# Side-chain mutations in a minibinder against an LLM class F420-dependent oxidoreductase

The target, an LLM class F420-dependent oxidoreductase from the Terrabacteria group, was represented by this sequence: MASKHADIRPFRFGIQASKASSQKEWTELAKTAESHGFNSLTMPDHFTDQLAPVPALMAAANATKNLRIGALVWDNDYKHPVVLAKELATLDLLSDGRLEIGIGAGWMATDYVQSGMQYDKPGVRIDRFLEGLEIIKRAMTGEKFSFSGKHYTITDYTATPMPVQRPCPPILIGGGGPRVLKLAAQLADIVGINPSLKDGVVNADTISEMSAEAVTEKVDLVKQTAGSRMSNIELNIRTFLVNIRDSAEEAINGTANMFKVAPDMVANSPFALMGPPAKIAEDLLARRERWGFSYVIVGGEDVNSFAPVIKILAGK

The starting design was a 67-residue minibinder: SEKEYKEALQFLKDYLKRHGSPDSQKLLDELSAKIKEIEKKGEKVTADLAQKYGLKFLALIFKKNGF

Here is the predicted structure of the unmutated complex.
């Protein structure tokens, strides 16, 4: 494998976690992730059974020295962009520059219904998200600005505090559909490749969206849209098909049978971590070569079992 | 084959035990009860049953630690 080391991003690893029963449980998870060499702790942003991201991420940052924090991802609809921008700048300041801004248009209809928020059509939510993101980015500069859009009006506003990370903490946008992937390629520092949730639910089609073929199409769209900007983009994937154990064959076959798919679909899926740590490390190296994935996120439930993979890949 | 689907469900039970959360335990209990019901009735474990519980597990992961 004659790779160009100067063109390859080093690996970063993160966990995504949502809740804890106590301060001790939450802060110990953050400390454990950092001690294992994870670079980030992230959270979803839902009204379901989870901690609220802003206070929980601040608690995680306070318990650690270098762990980066952010949502994966904040729902733009849940806070006015001025309110969110102030919280984000404060998180960045008080974490001494460790914030990553994962943000999106929102997808979980039950959150909206149960909270009494209007669940607009996807196109409207994406349009509103684009206005919100622009407002957040302008707020982060600390310069006075006005904005007059369809969804937001900002008048002569100067945001405080200023973030440590200038001109803005890194922006993460993730998605599975063409419109969001194109927007991520144009606007984000970190682009997350996700399965499409066509009906807003998990079903058999979700599994097909996890195939190597589906991911290749999405990465190609990001690369085509970004053009020369691709060199400024870190590609991210959050893995969901995880079975770290001694036999890769047993892990792959068990998962394939569970979802009624061919074993090769599981074996080749970039959403899958199957087998012993050494095999998983080889897979991650091959996936970085094939698609460019260098920022890999696992669930917090795998914080200990994934640690040997991090040790193998450290500095690479 | 029914043997392969039984192995897949056993794999899922083992996975749920390793993760040990209350939600994982609830799904494990549901699956165990369903398997006992099938055995008592003399029915077969099917691909559809295996997929049903695989999808419930994936939904659990997405709900708890998804986007």

In the starting model, helix 1 of the binder lay against target strand residues V242 and N243 and the target helix bearing G254, N257 and M258. Binder helix 3 ran from the target's K260 across a largely hydrophobic surface that included L197, V202, I207, M210, F240 and F259. The binder's C-terminal loop reached target W107 and N194.

All structures, and all gains, losses and ties in binding, were estimated by computation rather than measured. Each step compared one mutation with the baseline, the best design up to that point.

## G to Y at position 54

The binder was changed from G to Y at position 54, in helix 3, where glycine had only grazed target M258 and F259. What followed for predicted binding was impairment. The variant could not be placed reliably on the target, so its contacts were unknown. There may have been too little room for a large ring. The starting design remained the baseline.

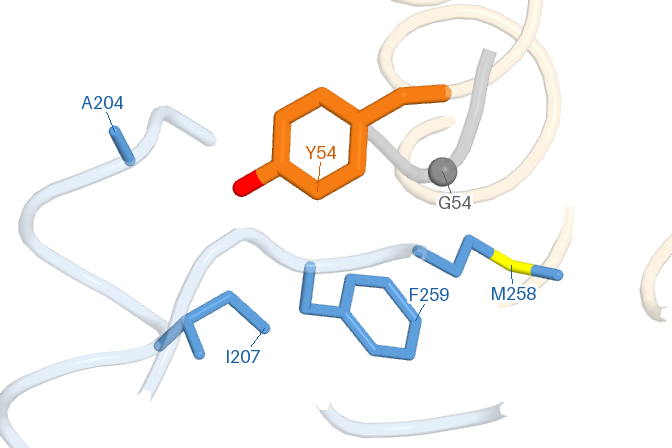
G to Y at position 54, with the old residue in gray, the new side chain in orange, and target A204, I207, M258 and F259 in blue. Throughout, dashed lines are the polar contacts of just the one model drawn; the text goes by what most predictions agree on, which may be fewer bonds.

## G to A at position 66

G66, in the binder's terminal loop, lightly touched target Q16, P44, H46 and L72. Once it became alanine, the binder was predicted to hold the target about as before. Alanine kept those marginal contacts and also brushed target W107 and F240, probably burying too little surface to matter. Glycine was retained.

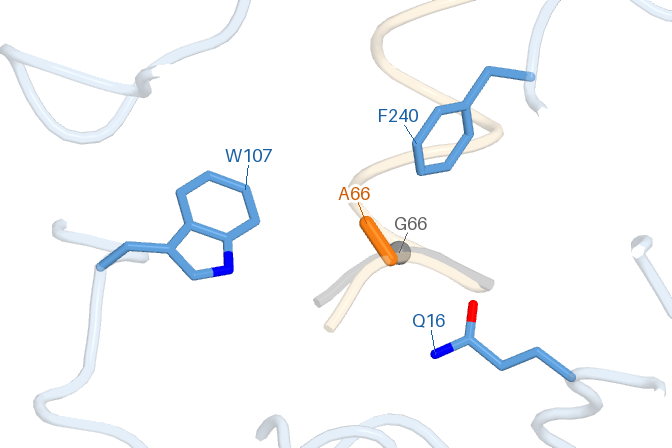
G to A at position 66, with target Q16, W107 and F240.

## Y to F at position 15

Y15, in binder helix 1, rested against target V242 and N243 and hydrogen-bonded to the V242 backbone. Once Y to F was made, the modelled interaction was preserved at about the baseline level. Phenylalanine kept only the packing against V242, suggesting that the hydroxyl contributed little in this background. The mutation was not carried forward.

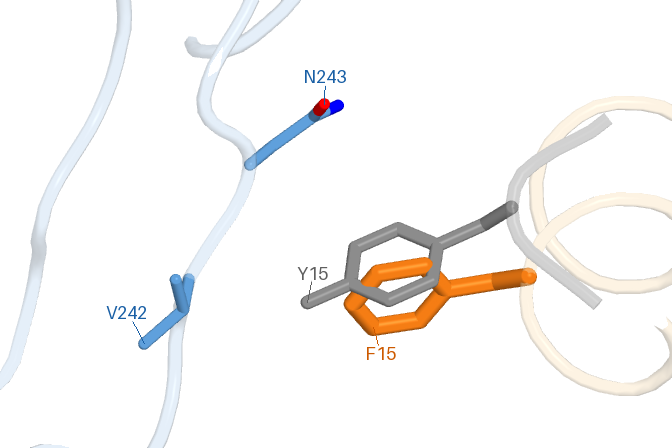
Y to F at position 15, with target V242 and N243.

## D to Y at position 48

The next step considered D to Y at position 48, in helix 3, where aspartate formed a salt bridge with target K260. The mutation left predicted binding essentially alone. Tyrosine made no lasting contact with the target, so the bridge was probably worth little, as is common when water competes for charged groups. Aspartate stayed in the baseline.

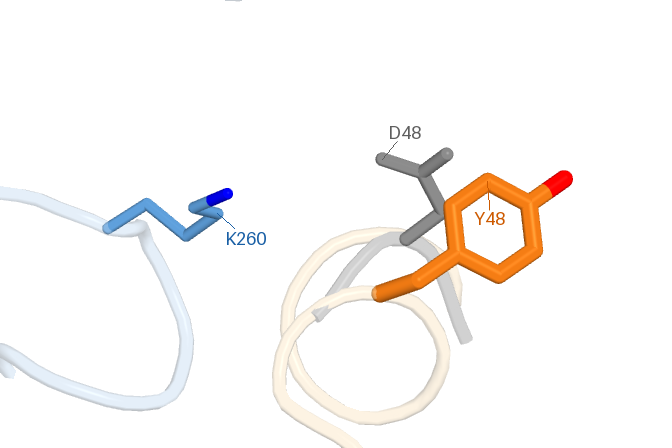
D to Y at position 48, with target K260.

## F to I at position 11

F11, in binder helix 1, lay against target N243, G254 and M258. When it came to F to I at this position, predicted binding got far better, and the variant became the baseline.

Isoleucine itself touched only target G254, but its neighbours changed partners. Binder D14 gained a salt bridge with target R245, and binder Y15 gained a hydrogen bond to target T255 and packing against M258, although binder H19 lost contact with target E301. The smaller, still hydrophobic side chain plausibly let helix 1 settle in a way that the phenyl ring had prevented.

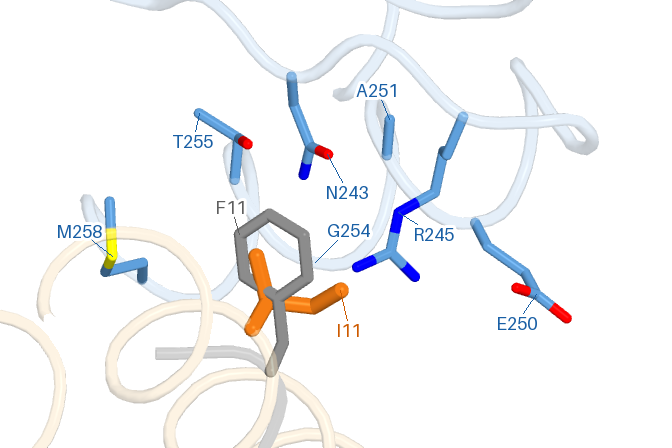
F to I at position 11, with target residues including N243, R245, G254, T255 and M258.

## Y to H at position 15

The binder was next changed from Y to H at position 15, where tyrosine now contacted target N243 and M258 and hydrogen-bonded to T255. The computed result was weaker binding, and tyrosine was kept. Histidine still touched N243 and bonded to the target's V242 backbone, but gave up T255 and M258. The bridge from binder D14 to target R245 also disappeared. Renewed contacts of binder I11 with target M258 and binder H19 with target E301 apparently could not compensate for a smaller, more polar ring.

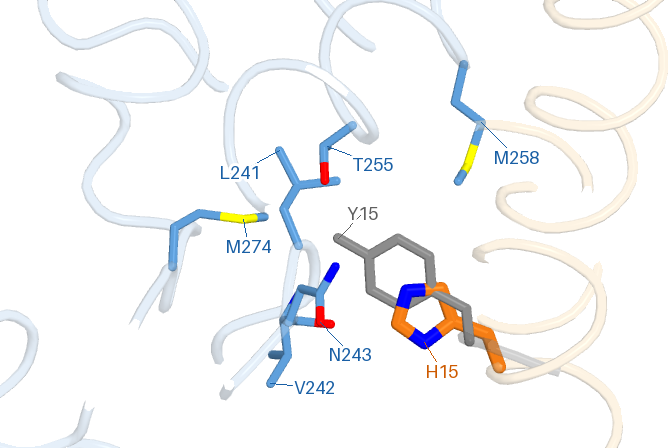
Y to H at position 15, with target residues including V242, N243, T255 and M258.

## K to M at position 63

K63, in binder helix 3, leaned on target M108. With methionine in its place, the binder was expected to bind more loosely. Methionine kept the M108 contact and added a hydrogen bond from its backbone to target T48, so the contacts did not explain the loss. Lysine was retained.

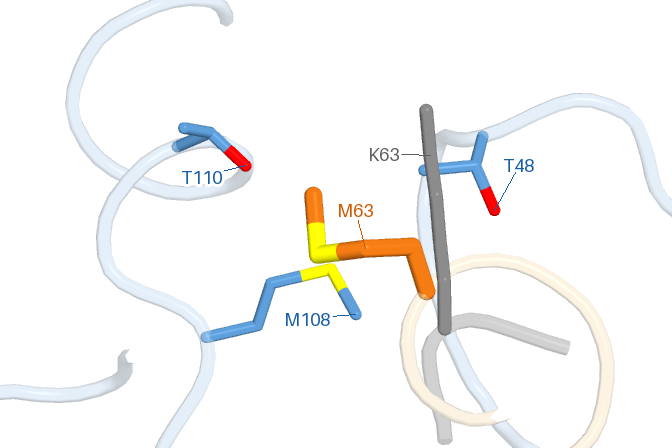
K to M at position 63, with target T48, M108 and T110.

## R to K at position 18

R18, in binder helix 1, hydrogen-bonded to the backbone of target V242. Once R to K was made, the predicted interaction was strengthened. Lysine kept that bond, lay along target E301 and D302, and formed a salt bridge with D302. Both residues are positively charged, so the gain probably came from geometry, with the compact ammonium group fitting this acidic patch better than the broad guanidinium. K18 joined I11 in the baseline.

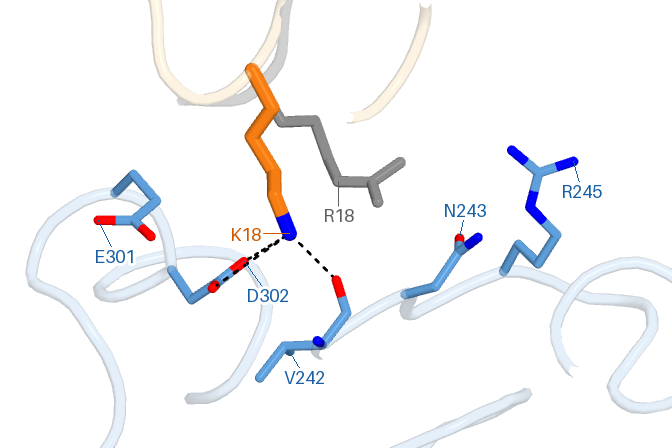
R to K at position 18, with target residues including V242, E301 and D302.

## N to S at position 65

The following step considered N to S at position 65, in the terminal loop. Asparagine touched target F240 and hydrogen-bonded to target N194 and, through its backbone, to H46. The mutation improved predicted binding.

Serine kept the H46 bond and exchanged the other contacts for a hydrogen bond to target R238. Nearby, binder F67 moved from target L72 and G174 onto L197 and F240, and binder K63 settled against target M108. The shorter polar side chain may have let the loop seat its phenylalanine on the hydrophobic surface. S65 was carried forward.

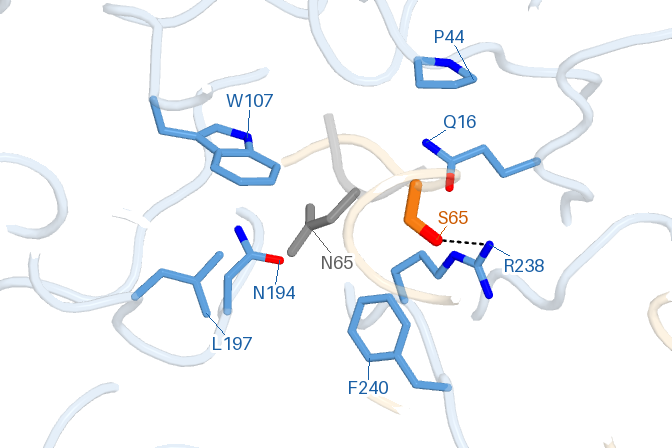
N to S at position 65, with target residues including N194, L197, R238 and F240.

## L to Y at position 55

L55, in binder helix 3, contacted target N203 and I207. When it came to L to Y here, computed binding stayed about where it was. Tyrosine kept both contacts, reached target F259 and hydrogen-bonded to the target's A204 backbone. However, binder L58 lost its packing against target I207 and M210, so gains and losses may have cancelled. Leucine remained.

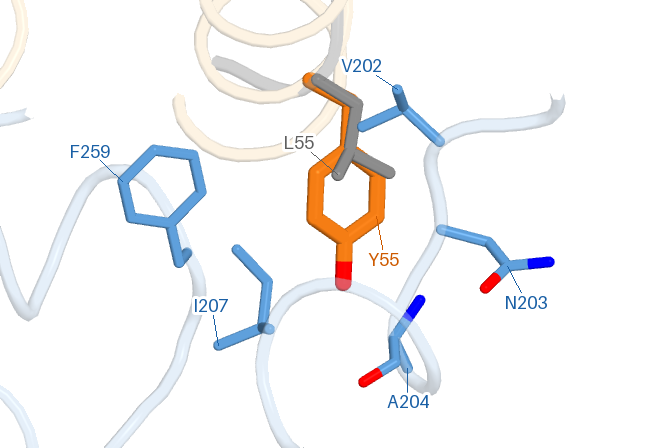
L to Y at position 55, with target residues including N203, A204, I207 and F259.

## Y to G at position 5

The binder was changed from Y to G at position 5, early in helix 1, where the ring rested on target N257. A predicted loss of binding followed, and tyrosine was kept. Glycine had no persistent target contact. Binder E4 reached N257 instead, but binder A8 and H19 lost their contacts with target G254 and E301, respectively. Removing the ring may have loosened the helix along its length, aided by glycine's low helical propensity.

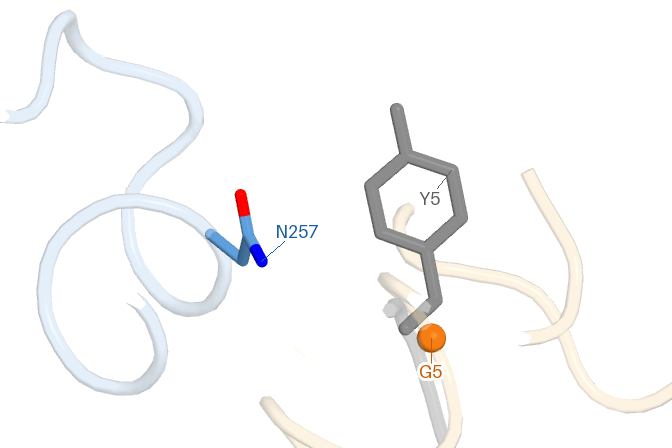
Y to G at position 5, with target N257.

## F to K at position 57

F57, in binder helix 3, made only glancing contact with target L241 and M258. Once it became lysine, the binder was predicted to bind far more loosely, and no dependable arrangement of the complex emerged. Such light contacts could hardly explain so large an effect. The ring may have supported the binder's own core, or occupied a nonpolar space where a charge was costly. Phenylalanine stayed.

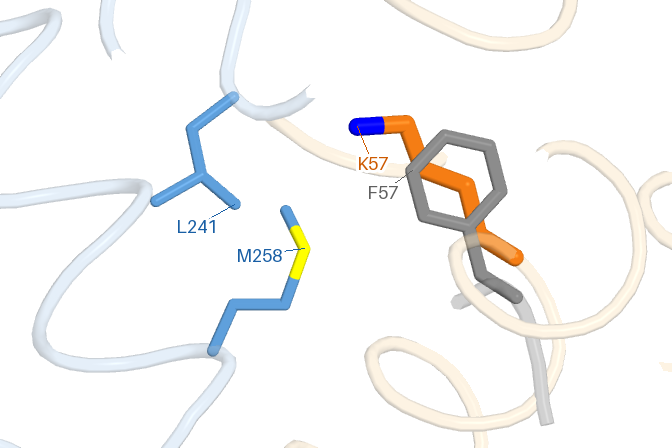
F to K at position 57, with target L241 and M258.

## F to W at position 62

F62, in binder helix 3, nestled among target P195, L197, V202, T206 and F240. Once F to W was made, the modelled interaction was undermined. Tryptophan kept P195 and L197 and reached target W107, but lost the other partners. Binder S65 switched its backbone bond from target H46 to Q16, and binder F67 slid from target L197 and F240 back to L72 and G174. The indole was probably too large for the pocket and displaced the loop. The baseline was unchanged.

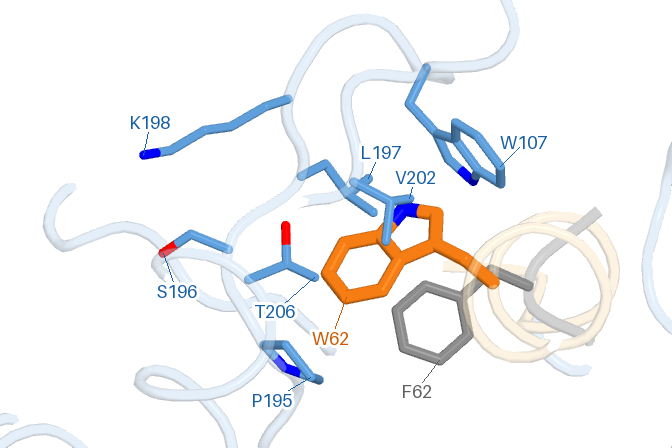
F to W at position 62, with target residues including W107, P195, L197, V202 and T206.

## A to E at position 59

Next considered was A to E at position 59, in helix 3, where alanine touched target V202. This made little difference to predicted binding. Glutamate kept the same contact and found no polar partner on the target, presumably leaving its charge in solvent. Alanine was retained.

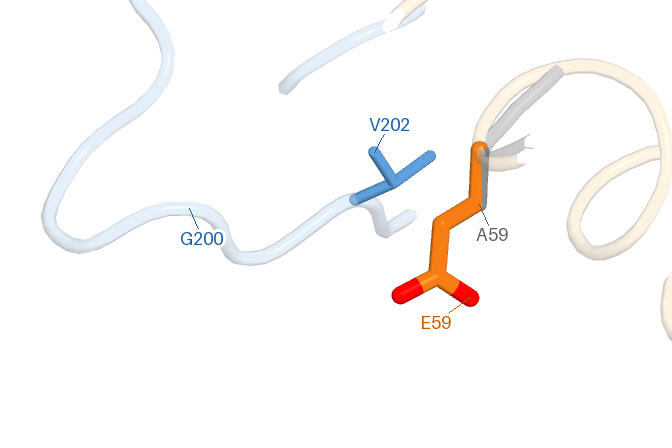
A to E at position 59, with target G200 and V202.

## Y to T at position 15

Binder Y15 still lay against target N243 and M258 and hydrogen-bonded to T255. When it came to Y to T, predicted binding got far worse, and tyrosine stayed. Threonine held no stable contact with the target. Binder D14 lost its bridge to target R245, and binder K18 traded its bond to target V242 for one to S305. Together with the phenylalanine and histidine variants, this suggested that a large aromatic ring anchored this stretch of helix 1 and positioned its charged neighbours.

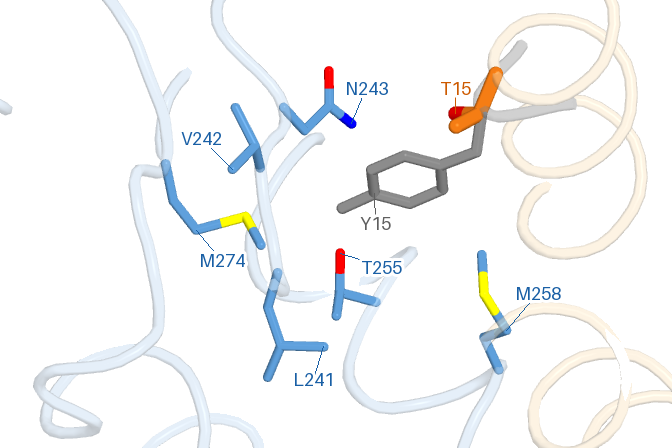
Y to T at position 15, with target residues including V242, N243, T255 and M258.

## L to V at position 12

The binder was changed from L to V at position 12, in helix 1, where leucine pressed against target M258. What followed was a decline in computed binding, so leucine was kept. Valine still touched M258, but binder A8 parted from target G254, and binder H19 from target E301. The shorter, β-branched side chain, less suited to a helix, may have shifted how helix 1 sat.

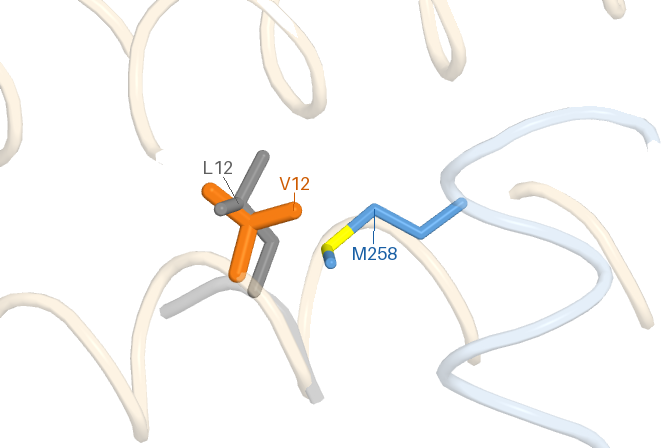
L to V at position 12, with target M258.

## The resulting design and the target's preferences

The best design combined F to I at position 11, R to K at position 18 and N to S at position 65. It was predicted to bind far better than the start, with a confidently modelled interface.

Its sequence was: SEKEYKEALQILKDYLKKHGSPDSQKLLDELSAKIKEIEKKGEKVTADLAQKYGLKFLALIFKKSGF

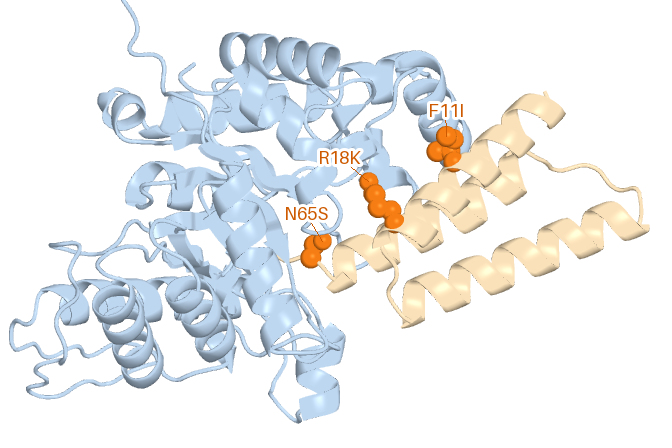
The final complex, with the target in pale blue, the binder in pale orange, and the side chains that differ from the start as orange spheres.

On binder helix 1, the predictions favored isoleucine over phenylalanine at position 11, opposite target G254, with leucine at 12 and a large aromatic ring at 15 against target M258. They also favored tyrosine over glycine at 5, and lysine at 18 beside the target's acidic E301 and D302. A salt bridge from binder D14 to target R245 accompanied this arrangement.

On helix 3, L58, I61 and F62 covered the target's hydrophobic surface, although only F62 was varied. The predictions favored phenylalanine at 57 and 62, lysine at 63, and a small polar residue at loop position 65 facing target R238, with binder F67 lying on target L197 and F240. Positions 48, 55, 59 and 66 tolerated the mutations tried without benefiting. In the models, the main things to avoid were excess bulk at 11, 54 and 62, a positive charge at 57, and smaller side chains at 5 and 12 or loss of the six-membered ring at 15.